The target was a DsrE family protein from a Nitrospirota bacterium, possibly one domain of the full protein. Its binding site combined an exposed β-strand edge, the face of a neighbouring helix and the C-terminal tail.

Target sequence: MSKTIAILLSTTPYSFENTHTAAKIAEAALSKGHEVTIFASGDGVHNFTKGQKAKGIPNASDVFSKLIEKGLSVELCGTCLVFRGIKEDTQLDGANPSTLKKLFEITKKSDVFINLGI

Starting design, a 69-residue minibinder: QKKERVRIIDLAELLSLGLSIRTLREIVKSLFRRAFSRGEKVIFDLEGFSDRRDRQKAARLIVDALKEA

Modelled complex:
């Protein structure tokens, strides 16, 4: 029986290691057949915008697009998107605007919850 | 239904105990196995670090333990 892992990602890509950590946890858990949800809050919503360019390293949007194709669920704090002026058409396919109420539900239902911090 | 026990693991406190990285990995691996096999809920909290390098060590510990669990 699969288990559920939820990850809270609150930091922007490239300036913090947390993007890499979230991706590695998600990859490992999906490979073991677990359900994985990343909830992005605050500046963490920036990890899921289209059109990022990083030289010499994988960019965050490409990494997460591939994980979404493998079954990763992505929930984005909608208020956080509005505060930052991030429009729906700039968000990755499969990354869903969401709410803090949904975060509490995800946290409660998960078998493992990981707060990556800031 | 029965109330489920929740374990909240402050990684900064855990790393401050002076245990070897090998011992810390076994502890975290056991916590993952308890969540996957026994239905015990676990929360790993990395909020408490003041040094990013220490948080990176905790993150690597979690990734490695998860892969081994």
């Amino acid at each position: 029986m699969s288990k559920t892992i939820a990850i809270l990602l609150s930091t922007t890509p490239y300036s913090f290691e947390n993007t890499h950590t979230a991706a590695k946890i998600a990859e490992a858990a999906l490979s073991k057949g677990h359900e994985v949800t990343i909830f992005a809050s605050g500046d963490g919503v920036h990890n899921f915008t289209k059109g990022q360019k990083a030289k010499g390293i994988p960019n965050a949007s490409d990494v997460f697009s591939k994980l979404i194709e493998k079954g990763l669920s992505v929930e984005l704090c909608g208020t956080c998107l509005v505060f930052r002026g991030i429009k729906e058409d700039t968000q990755l396919d499969g990354a869903n605007p969401s709410t803090l109420k949904k975060l509490f539900e995800i946290t409660k239902k998960s078998d493992v919850f990981i707060n990556l911090g800031i | 239904q029965k109330k489920e026990r929740v374990r909240i693991i402050d990684l900064a406190e855990l790393l401050s105990l002076g245990l070897s990285i090998r011992t810390l990995r076994e502890i975290v691996k056991s916590l993952f196995r308890r969540a996957f096999s026994r239905g015990e809920k676990v929360i790993f909290d990395l909020e408490g670090f003041s040094d990013r390098r220490d948080r990176q060590k905790a993150a690597r510990l979690i990734v490695d333990a998860l892969k081994e669990a």

The binder's second strand paired with target D111 through N115, its third helix lay along target E17 through K32, and its second helix sat near target K3 and V112. All structures and outcomes here came from computational prediction, and none was measured. Each candidate was built on, and compared with, the best design so far, called the incumbent. Edits always refer to binder residues.

### Candidate 1: K67E

K67E, late in the third helix, was predicted to be severely damaging. K67 had hydrogen-bonded to target K32 through its backbone, and the variant could not be placed with confidence. Glutamate has the same backbone atoms, so that bond did not explain the result. The starting design stayed.

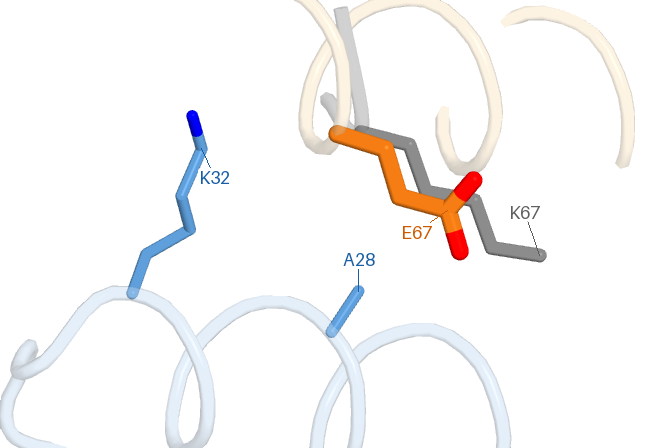
K67E beside target A28 and K32, with the old side chain gray, the new one orange and target residues blue. Each close-up shows one of several predicted models, with close polar atoms joined by dashes; the text goes by what most predictions agree on, which may be fewer bonds.

### Candidate 2: A59V

A59V, midway along the third helix, came out behind in the prediction and was dropped. Both residues rested on target T21, but with valine, binder R52 and R55 lost hydrogen bonds to the backbone of target S15 and I118. The branched side chain may have been too bulky where the two helices met.

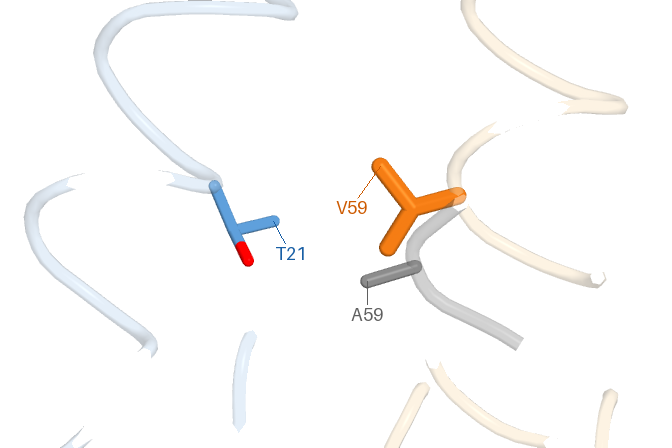
A59V and target T21.

### Candidate 3: F36I

With F36I, in the second helix, predicted binding was sharply reduced. The ring had lain against target K3, I5 and H34, whereas isoleucine gave no reliable binding arrangement. A shorter, branched side chain probably could not span that patch. The edit was discarded.

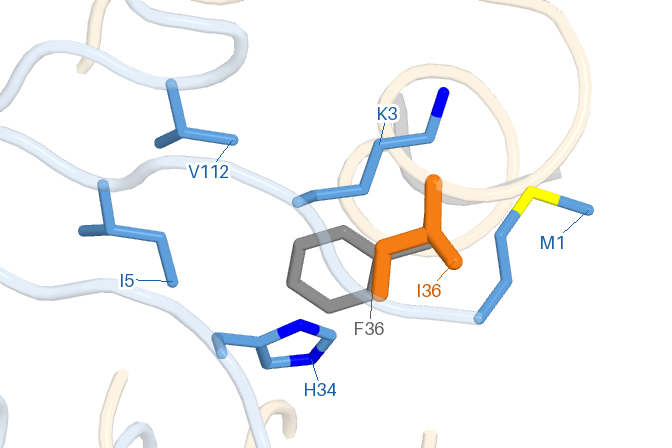
F36I with target K3, I5, H34 and V112.

### Candidate 4: I62A

I62A was predicted to be strongly deleterious and was not kept. From the third helix, I62 had packed against target I25, and the alanine variant had no dependable placement. Removing three carbons likely left a gap in the hydrophobic contact between the helices.

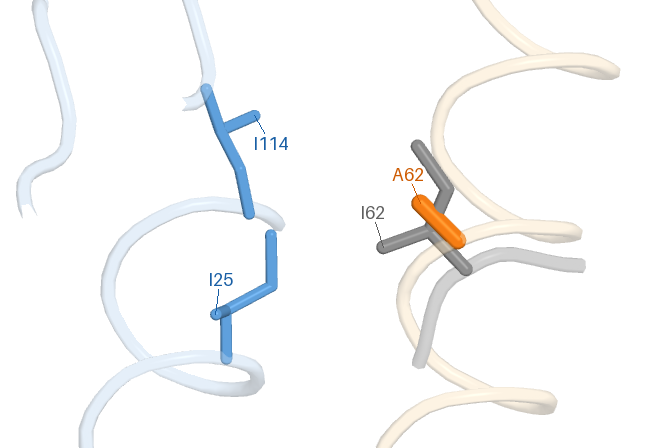
I62A near target I25 and I114.

### Candidate 5: Q56E

The modelled interface deteriorated with Q56E, early in the third helix. Glutamine had leaned on target E17. Glutamate kept that contact but put two negative charges close together, making repulsion the likely cost. The incumbent held.

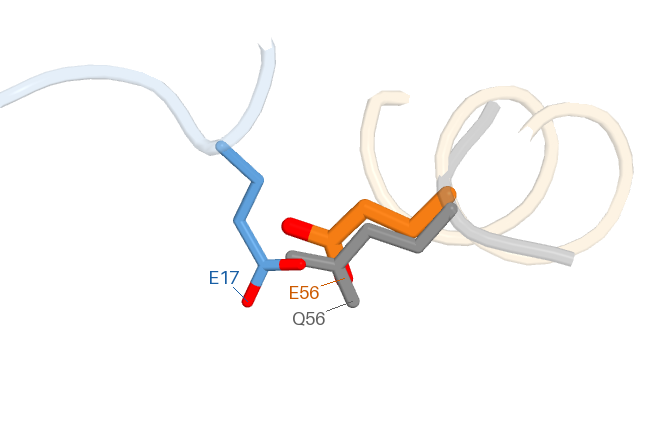
Q56E next to target E17.

### Candidate 6: Q56I

Q56I was predicted to be advantageous and became the incumbent. Isoleucine also packed against target E17, while binder E47 gained contact with target G117. A glutamate has nonpolar carbons beneath its charged tip, and isoleucine may have covered these well without the repulsion seen with E56.

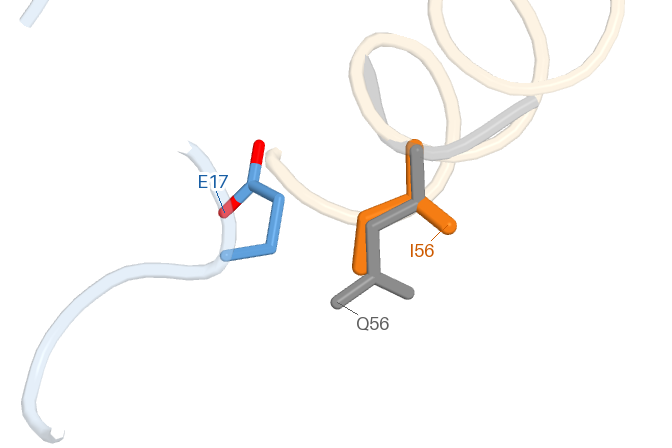
Q56I next to target E17.

### Candidate 7: A59G

A59G came out ahead in the prediction and was carried forward with Q56I. Alanine had pressed on target T21, which glycine only grazed. Glycine usually destabilizes a helix, but the order here (glycine, then alanine, then valine) suggested that leaving room for T21 mattered more in the model.

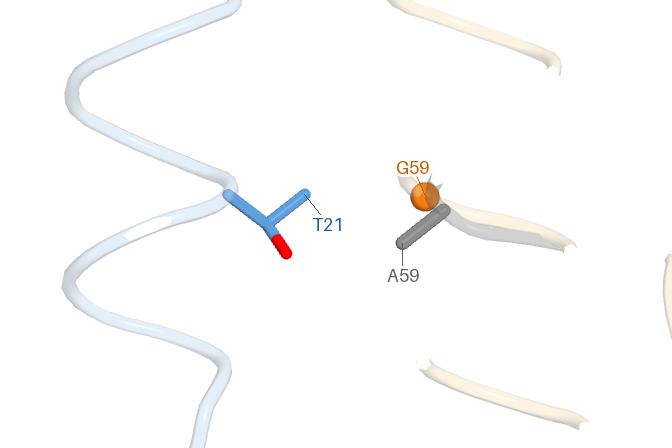
A59G opposite target T21.

### Candidate 8: L61I

Predicted binding fell steeply with L61I, in the third helix, and the edit was dropped. L61 had made no consistent target contact, so the interface offered no explanation for the variant's uncertain placement. Branching nearer the backbone may have disturbed the binder's own packing.

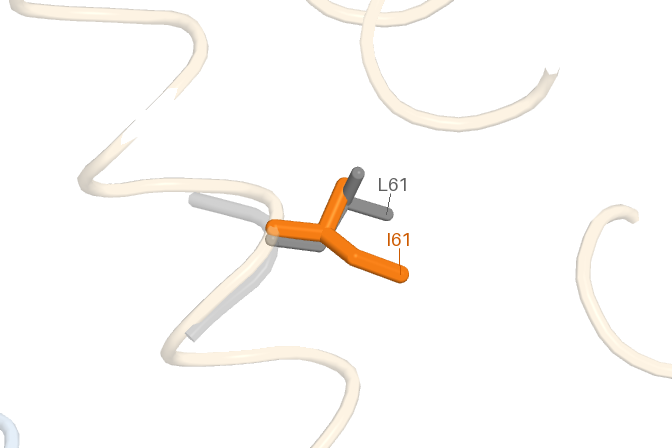
L61I overlaid on the earlier design's pose, with no target residue close enough to draw.

### Candidate 9: Q1S, E4R, L46F

Q1S, E4R and L46F were together predicted to be beneficial, and all three entered the incumbent. Position 1 had no lasting target contact before or after. In the same N-terminal loop, E4 had only brushed target K108, whereas arginine formed a salt bridge with target D111 and hydrogen bonds to the backbone of target K108, K109 and S110. A positive group suits the exposed carbonyls at the end of a helix.

Just past the pairing strand, F46 kept leucine's backbone bond to target N115 and extended the packing from target L116 to I114 and N115 as well. Binder K41, R52 and R55 each lost a hydrogen bond. Both E4R and L46F were plausible contributors, but neither was tested alone.

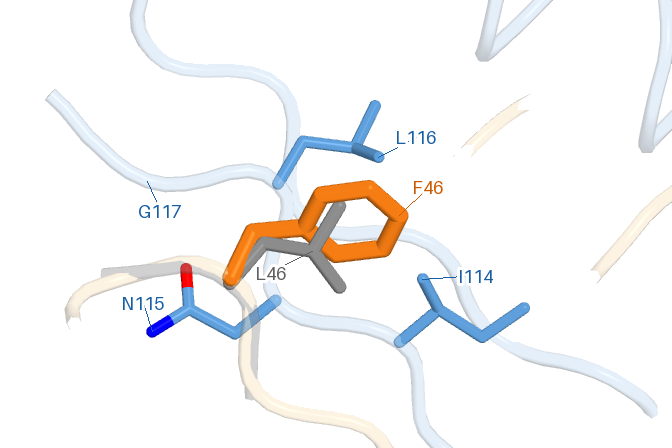
L46F with target I114, N115, L116 and G117.

### Candidate 10: K41E, E47H, A69I

K41E, E47H and A69I came out far behind in the prediction and were discarded. On the pairing strand, E41 still bonded to target S110 but lost lysine's bonds to the backbone of target T107 and S110, as expected of a carboxylate facing carbonyls. In the following loop, H47 gave up glutamate's contacts with target N115 and G117. The terminal I69 gained a backbone bond to target K32, while binder K67 lost its own. No single edit could be blamed.

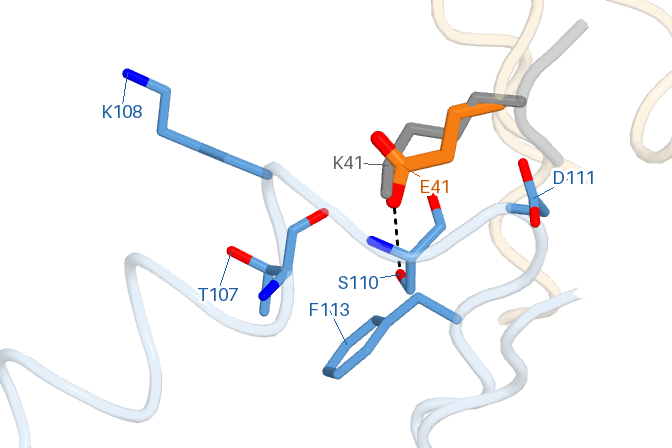
K41E with target T107, K108, S110 and D111.

### Candidate 11: F36L

The modelled interface deteriorated badly with F36L, so phenylalanine stayed. Its ring had covered target K3, I5, H34 and V112, while leucine only skimmed target K3, D111 and V112. Binder L66 also lost contact with target I5. As with isoleucine, hydrophobicity alone seemed insufficient without the ring's reach and flat shape.

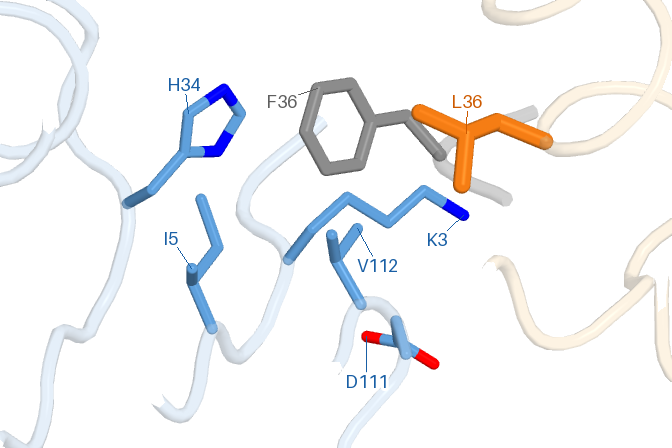
F36L among target K3, I5, H34, D111 and V112.

### Candidate 12: F36D

F36D was predicted to be deleterious and was set aside. Aspartate lost the ring's packing and made only glancing contact with target K3 and D111. New backbone hydrogen bonds linked binder F32 and A35 to target K3, and binder S37 to target D111. That rearrangement may explain why a charged residue cost less than leucine or isoleucine.

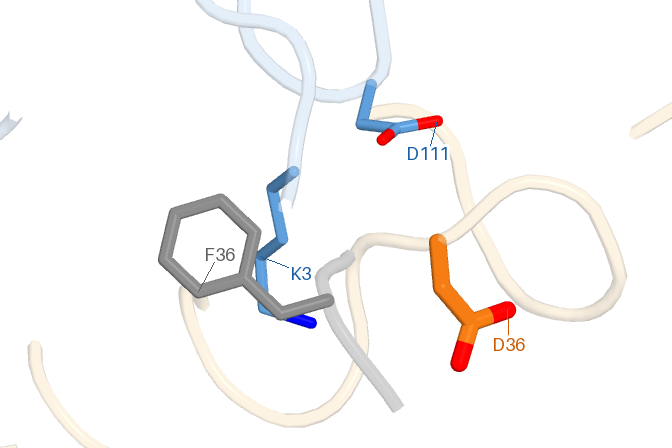
F36D near target K3 and D111, with the old binder overlaid on the new pose.

### Candidate 13: D45L

Predicted binding was reduced by D45L, on the pairing strand. Aspartate had hydrogen-bonded to target N115, which leucine's nonpolar side chain hardly reached. Binder F46 and G48 gained backbone bonds to target G117 and I118, but these apparently did not compensate. The incumbent remained.

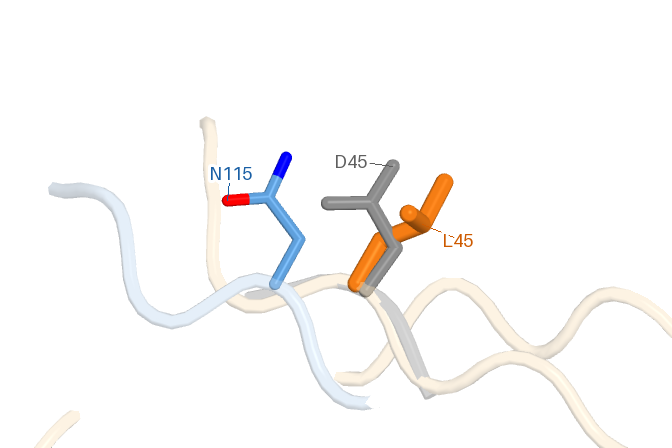
D45L beside target N115.

### Candidate 14: F36P

F36P was predicted to be highly damaging and was not adopted. Proline touched target M1 instead of the patch around target K3, I5, H34 and V112. Besides removing the aromatic ring, it may have distorted the second helix, since proline cannot donate a backbone hydrogen bond.

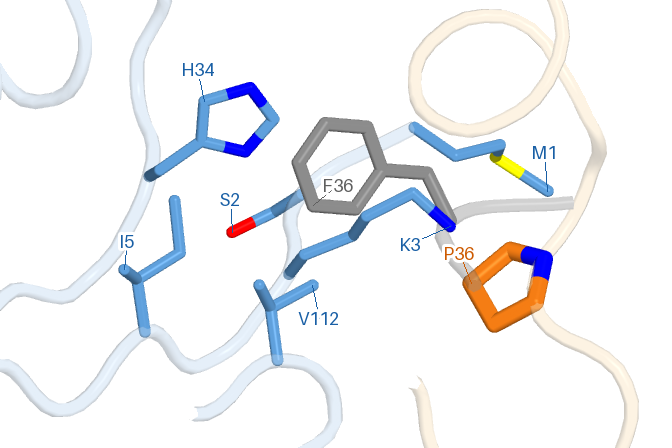
F36P with target M1, K3, I5, H34 and V112.

### Candidate 15: F32Y

F32Y, in the second helix, came out a long way behind in the prediction. Phenylalanine had packed on target V112, and tyrosine yielded no trustworthy complex. The added hydroxyl may have been crowded or buried without a partner. Phenylalanine was retained.

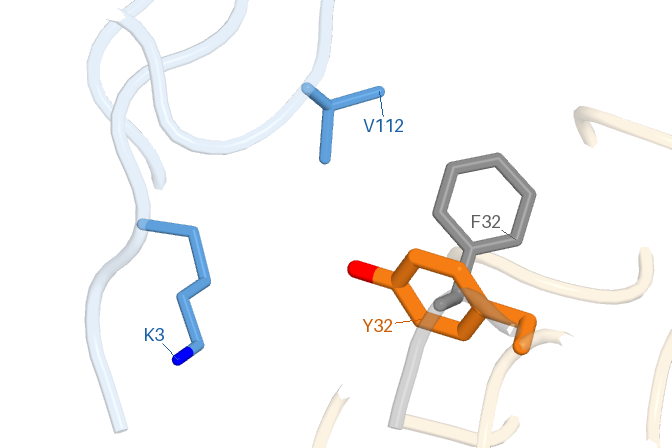
F32Y near target K3 and V112.

### Candidate 16: D45R, E47K, L66A

With D45R, E47K and L66A combined, predicted binding was greatly reduced, and none was kept. R45 and K47 both lost the hydrogen bonds their acidic predecessors had made to target N115. In the third helix, L66 had nestled against target I5, A28 and A29, whereas alanine just grazed target I25, A28 and K32. Polar and hydrophobic contacts went together, so their costs could not be separated.

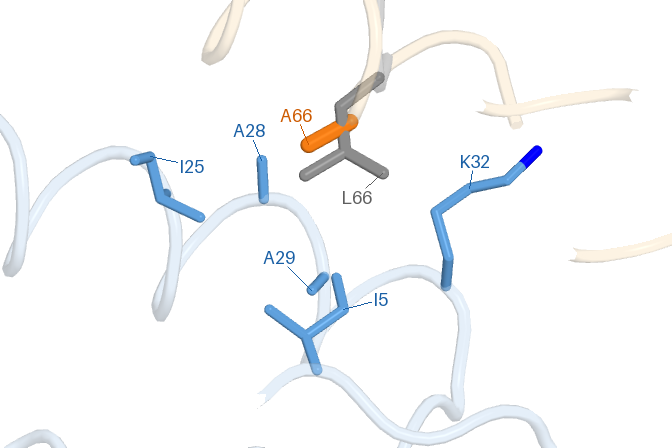
L66A with target I5, I25, A28, A29 and K32.

### Candidate 17: L66Q

L66Q was predicted to be very deleterious, leaving the incumbent in place. Leucine's packing on target I5, A28 and A29 gave way to a complex the model could not settle on. Those nonpolar side chains offered an amide no hydrogen-bond partner, which probably made glutamine costly to bury.

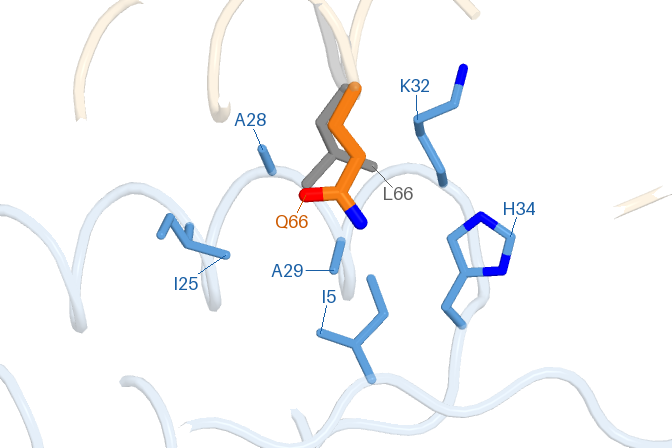
L66Q overlaid on the earlier design's pose, near target I5, I25, A28 and A29.

### Candidate 18: F44G

The modelled interface deteriorated with F44G, in the pairing strand, and the edit was dropped. Glycine kept the backbone bonds to target F113 and N115 but lost the ring's packing on target V112 and I114. Binder F36 also slipped off target I5 and H34. Strand pairing thus survived, but seemed to benefit from hydrophobic cover.

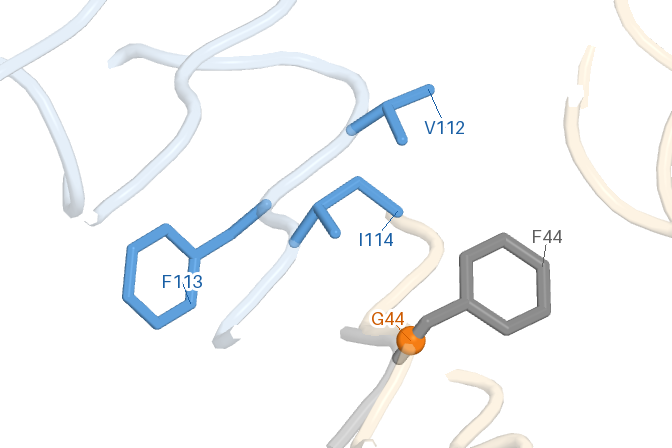
F44G alongside target V112, F113 and I114.

### Candidate 19: L66V

L66V came out behind in the prediction, so leucine stayed. Valine still packed on target A28 and A29 but no longer reached target I5. Its smaller penalty compared with glutamine suggested that nonpolar character mattered most here, with length adding to the fit.

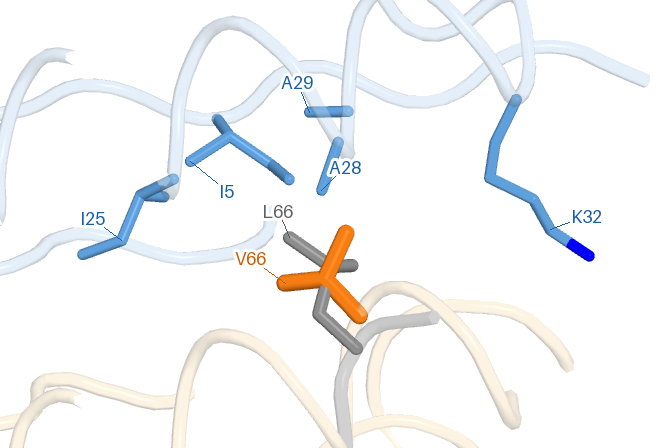
L66V with target I5, I25, A28 and A29.

### The final design and what the target wanted

The best design overall was candidate 9, carrying Q1S, E4R, L46F, Q56I and A59G. It came out far ahead of the start in the prediction, with a confidently modelled interface.

Final sequence: SKKRRVRIIDLAELLSLGLSIRTLREIVKSLFRRAFSRGEKVIFDFEGFSDRRDRIKAGRLIVDALKEA

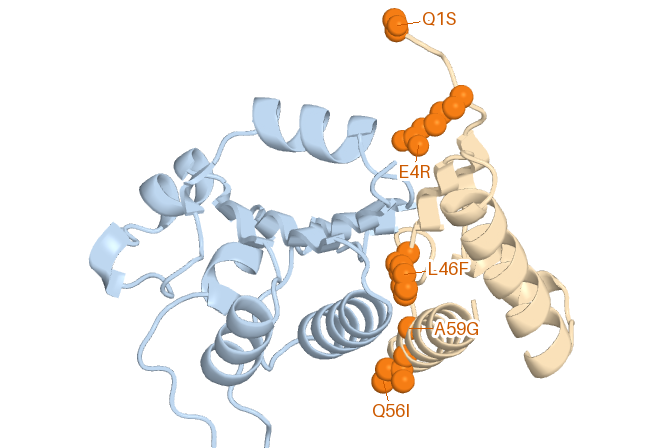
The final complex, with the target pale blue, the binder pale orange and side chains that differ from the start as orange spheres.

The predictions favored a strand paired with target D111, F113 and N115 through the backbone of binder positions 42, 44 and 46, surrounded by closely fitted hydrophobic residues. On the binder, that meant phenylalanine at 32, 36 and 44, isoleucine at 62, and a leucine at 66 long enough to reach target I5. Along the target's helix, they favored a nonpolar residue at binder position 56 against E17 and minimal bulk at 59 against T21.

At the polar edges, they favored binder D45 as a partner for target N115. Binder R4, K41, F46 and E47 also made well-matched contacts, though they were only ever changed in groups. The predictions argued against negative charge at binder positions 56 and 67, polar groups at 32 and 66, and trimming the large hydrophobic side chains. Even conservative swaps such as F36L and L61I were strongly disfavored, the latter without any steady target contact.